# Mutational analysis of a minibinder against a bacterial phosphatase-like domain

The target is a beta-lactamase hydrolase-like protein phosphatase-like domain-containing protein from Alphaproteobacteria, and the sequence used may represent a single domain of it. The binding site consists mainly of a helical surface and an adjacent loop with an accessible backbone.

Target sequence: MDLRKLHPGLSVSGQIKPADLSAIKEAGFRTIICNRPDQEEPGQPTYAEIEKTAKSLGLETVYQPITPGVISMQDVEDFASNCARQPAPVLAYCRTGARSETLWSMVKQ

Starting minibinder, 81 residues: GVRIEMIEKSNSPEAEKNSEEIAERLKRALVEEPFQTVVARWGGFDVVVKSERGRNSIDVSIVLKDKKGREYPFEFRLILQ

All structures and binding effects described here are inferred by computation rather than observed in experiments.

In the starting complex, helix 1 of the binder lies against the target helix that carries Ala98 to Met106. Strand 2 of the binder runs along target Gly69 to Met73 and pairs with that stretch through backbone hydrogen bonds. Each mutant is built on and compared with the reference, the best design up to that point.

## 1. W42F

Binder Trp42, at the end of strand 2, contacts target Met106 and Gln109. Introducing W42F increases the predicted affinity, and the mutant becomes the reference. Phe42 keeps Met106 and gives up Gln109, while binder Ile22 now also reaches Met106. The smaller ring may let the hydrophobic side chains close more snugly around this methionine.

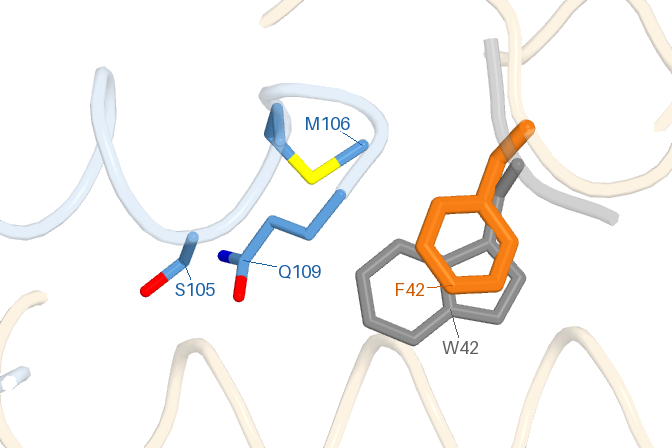
W42F, with the old side chain in gray, the new one in orange, and target Ser105, Met106 and Gln109 in blue. Dashes in these pictures mark polar contacts in a single prediction; the discussion ignores those that don't recur across predictions.

## 2. Q36M+F42N

In binder strand 2, Gln36 grazes target Gly69 and Phe42 rests against target Met106. For Q36M+F42N, the model expects binding to fall sharply, and the reference stands. The complex cannot be modelled reliably, so the new contacts are unknown. Replacing a hydrophobic ring with a small polar amide beside Met106 is a plausible cause, although the mutations are not separated here.

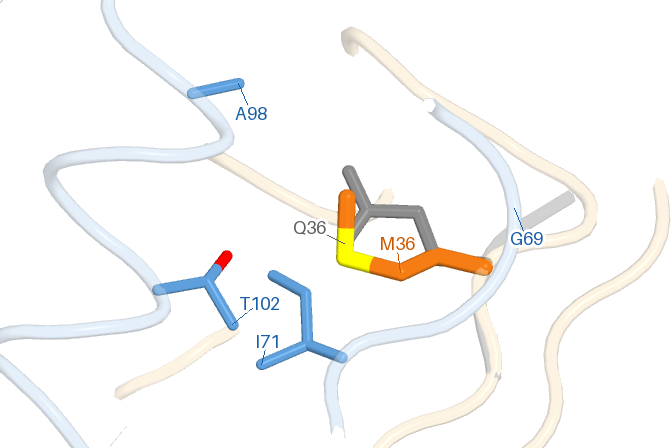
Q36M with target Gly69, Ile71, Ala98 and Thr102.

## 3. R25D

Arg25, in binder helix 1, lies against target Ser105 and hydrogen-bonds with it through both side chain and backbone. In simulations, R25D is predicted to bind less favorably than the reference and is discarded. Asp25 only skims target Glu101 and Ser105. Binder Ile22 loses target Met106, and binder Arg28 loses its salt bridge to Glu101. Aspartate probably lacks the reach and the hydrogen-bond donors needed to hold the helix against Ser105.

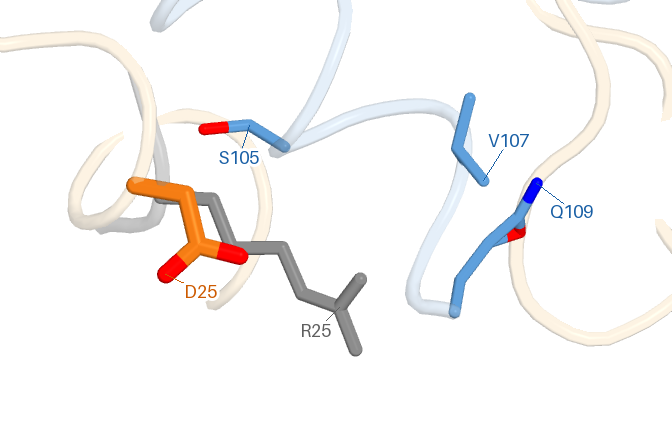
R25D with target Ser105, Val107 and Gln109.

## 4. D46A

Asp46, in binder strand 3, makes marginal contact with target Met73. D46A seems not to matter for predicted binding, and the reference is unchanged. Ala46 has no persistent target contact, and binder Glu33 sits less closely against target Thr96. Position 46 appears to be peripheral.

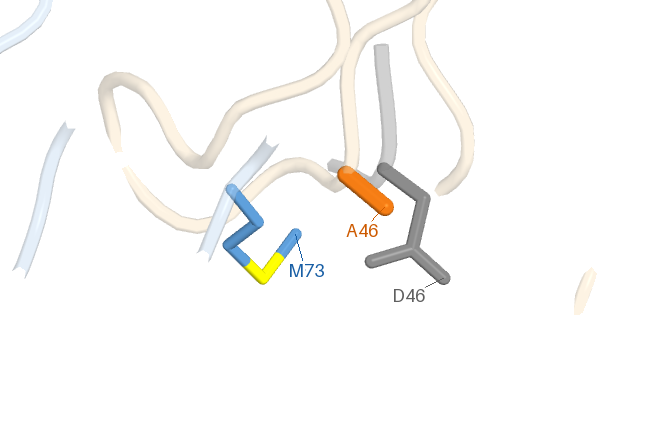
D46A with target Met73.

## 5. V39S

Val39, in binder strand 2, forms backbone hydrogen bonds with target Ile71 and Met73. Our calculations indicate that V39S strongly favors complex formation, and the mutant becomes the reference. Ser39 preserves the pairing and adds contact with target Ser72. Binder Ala40 gains target Val76, although binder Glu33 loses target Thr96. A small polar side chain may suit the neighboring Ser72 better than branched valine does, letting the strand settle closer.

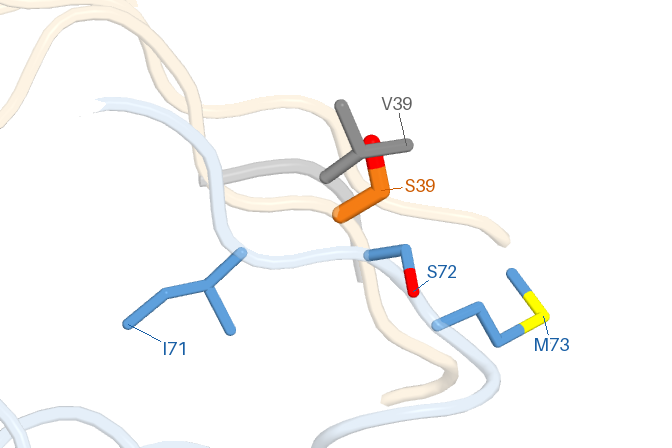
V39S with target Ile71, Ser72 and Met73.

## 6. R25Q

Binder Arg25 retains its hydrogen bonds with target Ser105 in the reference. The R25Q variant is predicted to bind far worse and is not kept. Gln25 makes only glancing contact with target Glu101 and Ser105. Since a neutral residue also fares poorly, the effect of R25D probably reflects the loss of arginine more than the added negative charge.

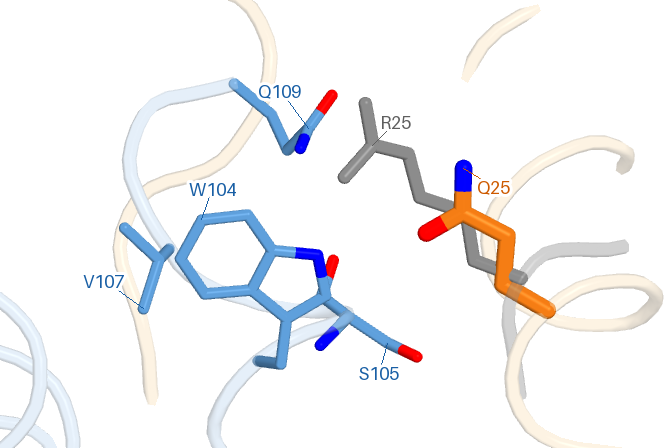
R25Q with target Trp104, Ser105, Val107 and Gln109.

## 7. R28D+F42M

Arg28, in binder helix 1, touches target Glu101 and the like-charged target Arg4, while binder Phe42 contacts target Met106. Introducing R28D+F42M decreases the computed affinity, so the reference stays. Met42 still meets Met106, now joined by binder Val38, but Asp28 places a negative charge near Glu101. That repulsion is a likely cost, though loss of the aromatic ring may also contribute.

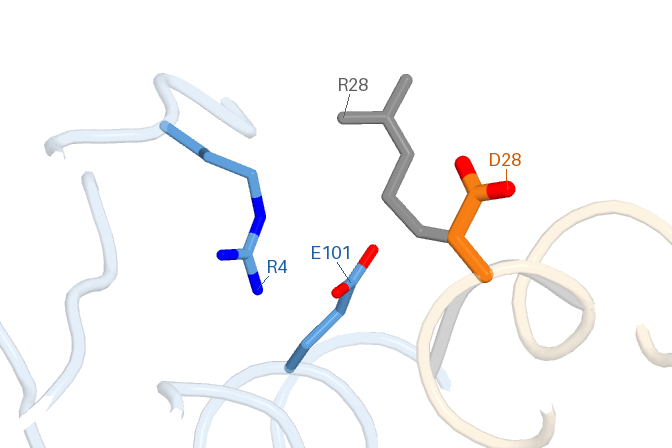
R28D with target Arg4 and Glu101.

## 8. F35D+Q36M

At the start of binder strand 2, Phe35 contacts target Gly69 and Thr102, and Gln36 forms a backbone hydrogen bond with Gly69. For F35D+Q36M, the model expects binding to rise, and both mutations enter the reference. Asp35 only brushes Gly69, whereas Met36 lies against Gly69 and target Ile71 without the earlier hydrogen bond. Binder Ala40 loses target Val76.

The hydrophobic role seems to pass from position 35 to 36, although neither mutation can be credited alone. The result also points toward F42N as the liability in mutant 2.

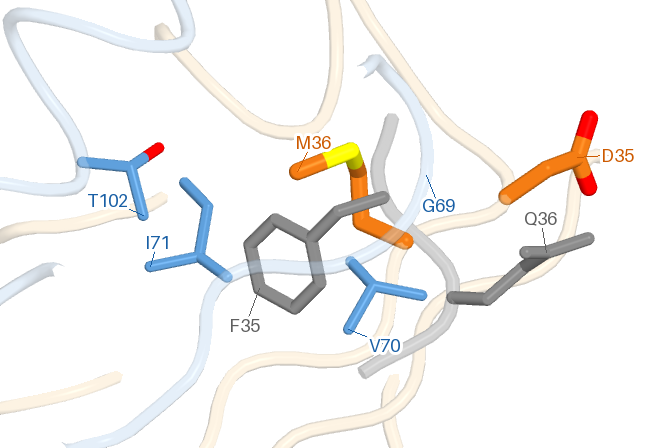
F35D+Q36M with target Gly69, Val70, Ile71 and Thr102.

## 9. D35Q

Binder Asp35 has only a faint contact with target Gly69. In simulations of the complex, D35Q is expected to bind less favorably than the reference and is dropped. Gln35 is equally marginal, but binder Met36 shifts from target Ile71 to Thr102. Aspartate may therefore act indirectly, supporting a local conformation that directs Met36 toward Ile71.

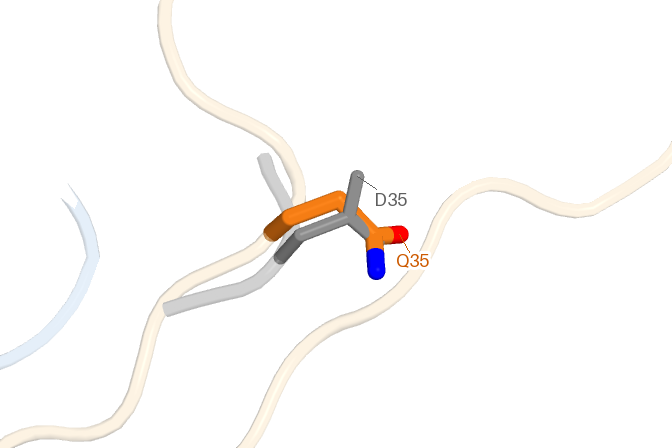
D35Q, with no target residue near enough to be drawn.

## 10. E33L+T37L

Glu33, in the binder loop after helix 1, forms a salt bridge with target Arg99, hydrogen-bonds to Thr96 and touches Ala98. Binder Thr37 pairs its backbone with target Gly69 and Ile71. E33L+T37L seems to hurt predicted binding severely and is rejected.

Leu37 keeps the pairing. Leu33 contacts Ala98 and Arg99 but cannot make the polar interactions, and binder Glu32 takes over the bond to Thr96. Binder Met36 loses Gly69 and Ile71, and binder Ala29 loses target Glu101. The missing salt bridge probably contributes, though Leu37 may share responsibility.

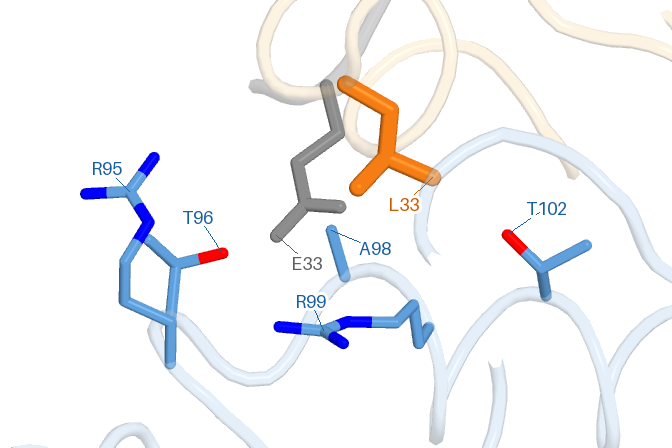
E33L with target Arg95, Thr96, Ala98, Arg99 and Thr102.

## 11. T37F

Binder Thr37 engages target Gly69 and Ile71 through its backbone. Our calculations indicate that T37F disfavors complex formation, and the reference is retained. The backbone bonds persist and binder Phe42 gains target Gln109, but binder Ser39 loses target Ser72. Threonine is compact and well suited to strands, and a bulky replacement may disturb the fit farther along.

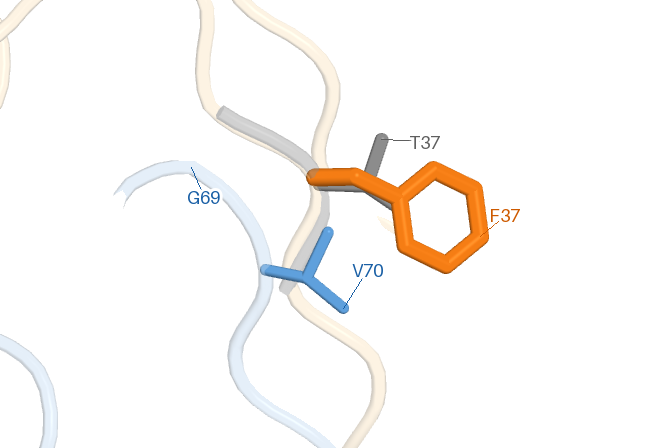
T37F with target Gly69 and Val70.

## 12. S39W+R41I

Binder Ser39 pairs with target Ile71 and Met73 and touches Ser72, while binder Arg41, on the same strand, lies against Met73. For S39W+R41I, the modelled interface binds worse, and neither mutation is kept. The new residues preserve these contacts, and binder Asp46 adds one with Met73, so the contacts do not explain the decline. A preference for a small residue at 39 would fit mutant 5, but R41I confounds the comparison.

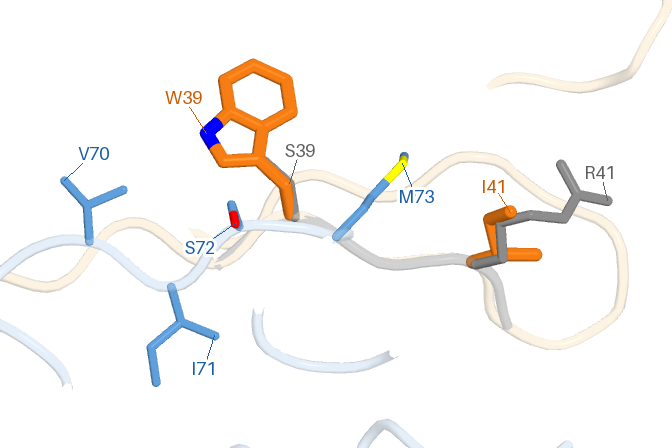
S39W+R41I with target Val70, Ile71, Ser72 and Met73.

## 13. R25N+A29E

In binder helix 1, Arg25 hydrogen-bonds with target Ser105, and Ala29 fits against target Ala98 and Glu101. Introducing R25N+A29E greatly decreases the predicted affinity, and the reference stands.

Asn25 touches Ser105 without hydrogen bonding, and Glu29 turns to target Arg99 and the Gly69 backbone. Binder Glu32 gains polar contacts with target Arg95 and Thr96, but binder Glu33 loses its salt bridge to Arg99. Binder Ile22 and Met36 lose target Met106 and Ile71, respectively. The helix seems to shift, perhaps because it loses its arginine anchor and must also accommodate a larger residue at 29.

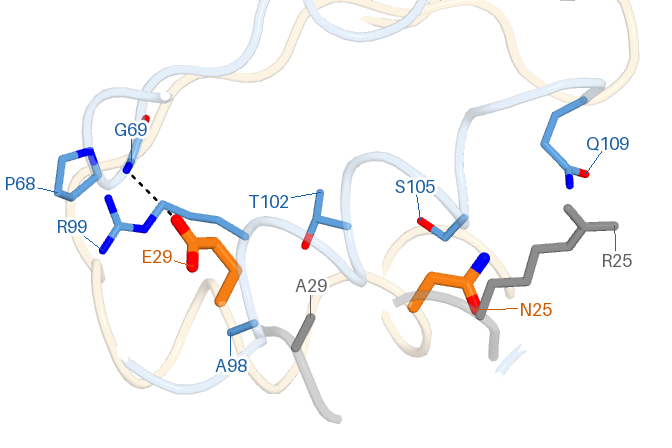
R25N+A29E with target residues including Gly69, Ala98, Arg99 and Ser105.

## 14. E33Q+D35K

Binder Glu33 engages target Thr96, Ala98 and Arg99, and binder Asp35 lightly touches target Gly69. For E33Q+D35K, the model expects binding to fall steeply, and the mutant is discarded. Gln33 merely skims target Pro68 and Gly69, and Lys35 remains peripheral. Binder Ile22, Arg25 and Ala29 all lose interactions, despite gains at Glu32 and Phe42. Removing acidic groups and adding a lysine probably suits the region around target Arg95 and Arg99 poorly.

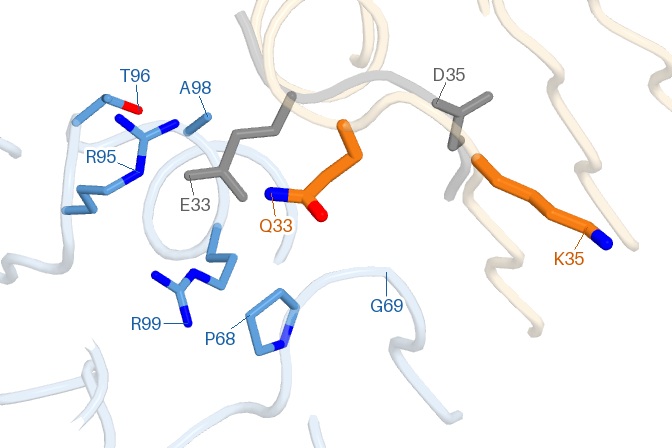
E33Q+D35K with target Pro68, Gly69, Arg95, Thr96, Ala98 and Arg99.

## 15. E8K+K17R

Binder Glu8, in strand 1, and Lys17, in helix 1, have no lasting contact with the target. In simulations, E8K+K17R is predicted to bind about as favorably as the reference, which stays in place. The new side chains also lie outside the interface, which likely explains why even a charge reversal is tolerated.

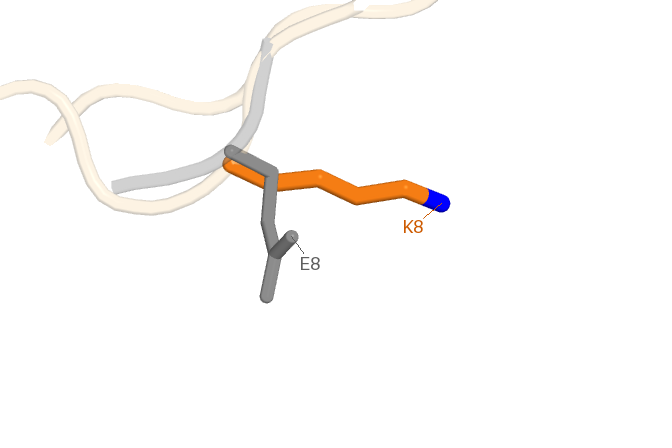
E8K, with no target residue near enough to be drawn.

## 16. R28E+T37W

Binder Arg28 forms a salt bridge with target Glu101 beside target Arg4, and binder Thr37 pairs with target Gly69 and Ile71. R28E+T37W seems to hurt computed binding and is not carried forward. Trp37 retains the backbone bonds, while Glu28 loses the salt bridge and scarcely reaches Glu101. Either mutation could be responsible, since the acid at 28 echoes mutant 7 and the bulk at 37 echoes mutant 11.

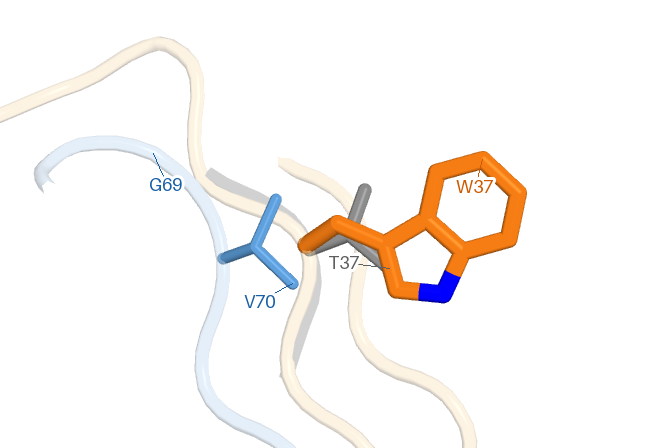
T37W with target Gly69 and Val70.

## 17. D35I

Binder Asp35 sits at the interface edge, just within reach of target Gly69. Our calculations indicate that D35I disfavors complex formation, and the reference is kept. Ile35 makes the same faint contact and binder Phe42 gains target Gln109, but binder Met36 again loses target Ile71. Polar and hydrophobic replacements share this effect, which supports an indirect role for the shape or charge of aspartate.

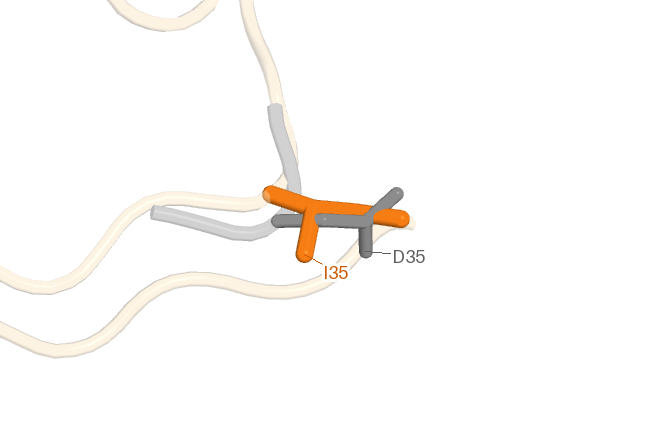
D35I, with no target residue near enough to be drawn.

## 18. R25H

Binder Arg25 lies along target Ser105 and donates a hydrogen bond to its backbone. The R25H variant is predicted to bind worse and is set aside. His25 makes only weak contact with target Glu101, Ser105 and Gln109. Like aspartate, glutamine and asparagine, histidine appears unable to reproduce the reach and hydrogen bonding of arginine.

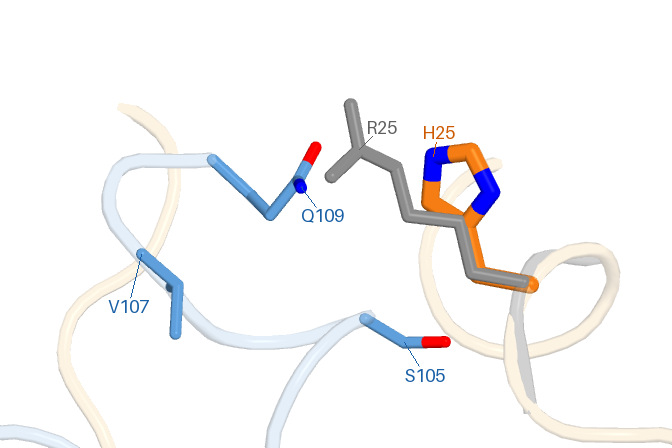
R25H with target Ser105, Val107 and Gln109.

## Final design

The best design overall is mutant 8, which carries F35D+Q36M+V39S+W42F relative to the start. Its predicted binding is far better than that of the starting design, and its interface is modelled with confidence.

Final sequence: GVRIEMIEKSNSPEAEKNSEEIAERLKRALVEEPDMTVSARFGGFDVVVKSERGRNSIDVSIVLKDKKGREYPFEFRLILQ

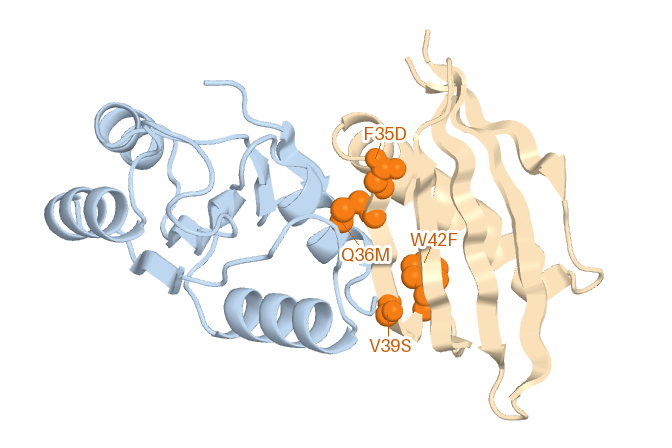
The final complex, with the target in pale blue, the binder in pale orange, and side chains that differ from the start as orange spheres.

## What the target wants from a binder

Along target Gly69 to Met73, the predictions favor a strand that pairs through the backbone of binder positions 37 and 39 and carries compact side chains there, threonine and serine respectively. V39S gives the largest predicted gain of any step. At the start of this strand, the predictions favor Asp35 together with a hydrophobic Met36 against target Ile71, even though Asp35 itself makes little contact.

On the target helix, the favored design surrounds Met106 with binder Ile22, Leu26, Ala40 and Phe42, with phenylalanine preferred to tryptophan at 42. Polar anchors complete the interface: binder Arg25 hydrogen-bonds with target Ser105, binder Arg28 pairs with target Glu101, and binder Glu33 meets target Arg99 and Thr96. A small binder Ala29 fits against target Ala98 and Glu101. The evidence is firmest for Arg25, because positions 28, 29 and 33 change only in double mutants.

The predictions argue against replacing binder Arg25 or Asp35 and against a bulky residue at 37. More tentatively, they disfavor acids at 28 or 29, loss of the acid at 33, a large residue at 39 and a small polar residue at 42.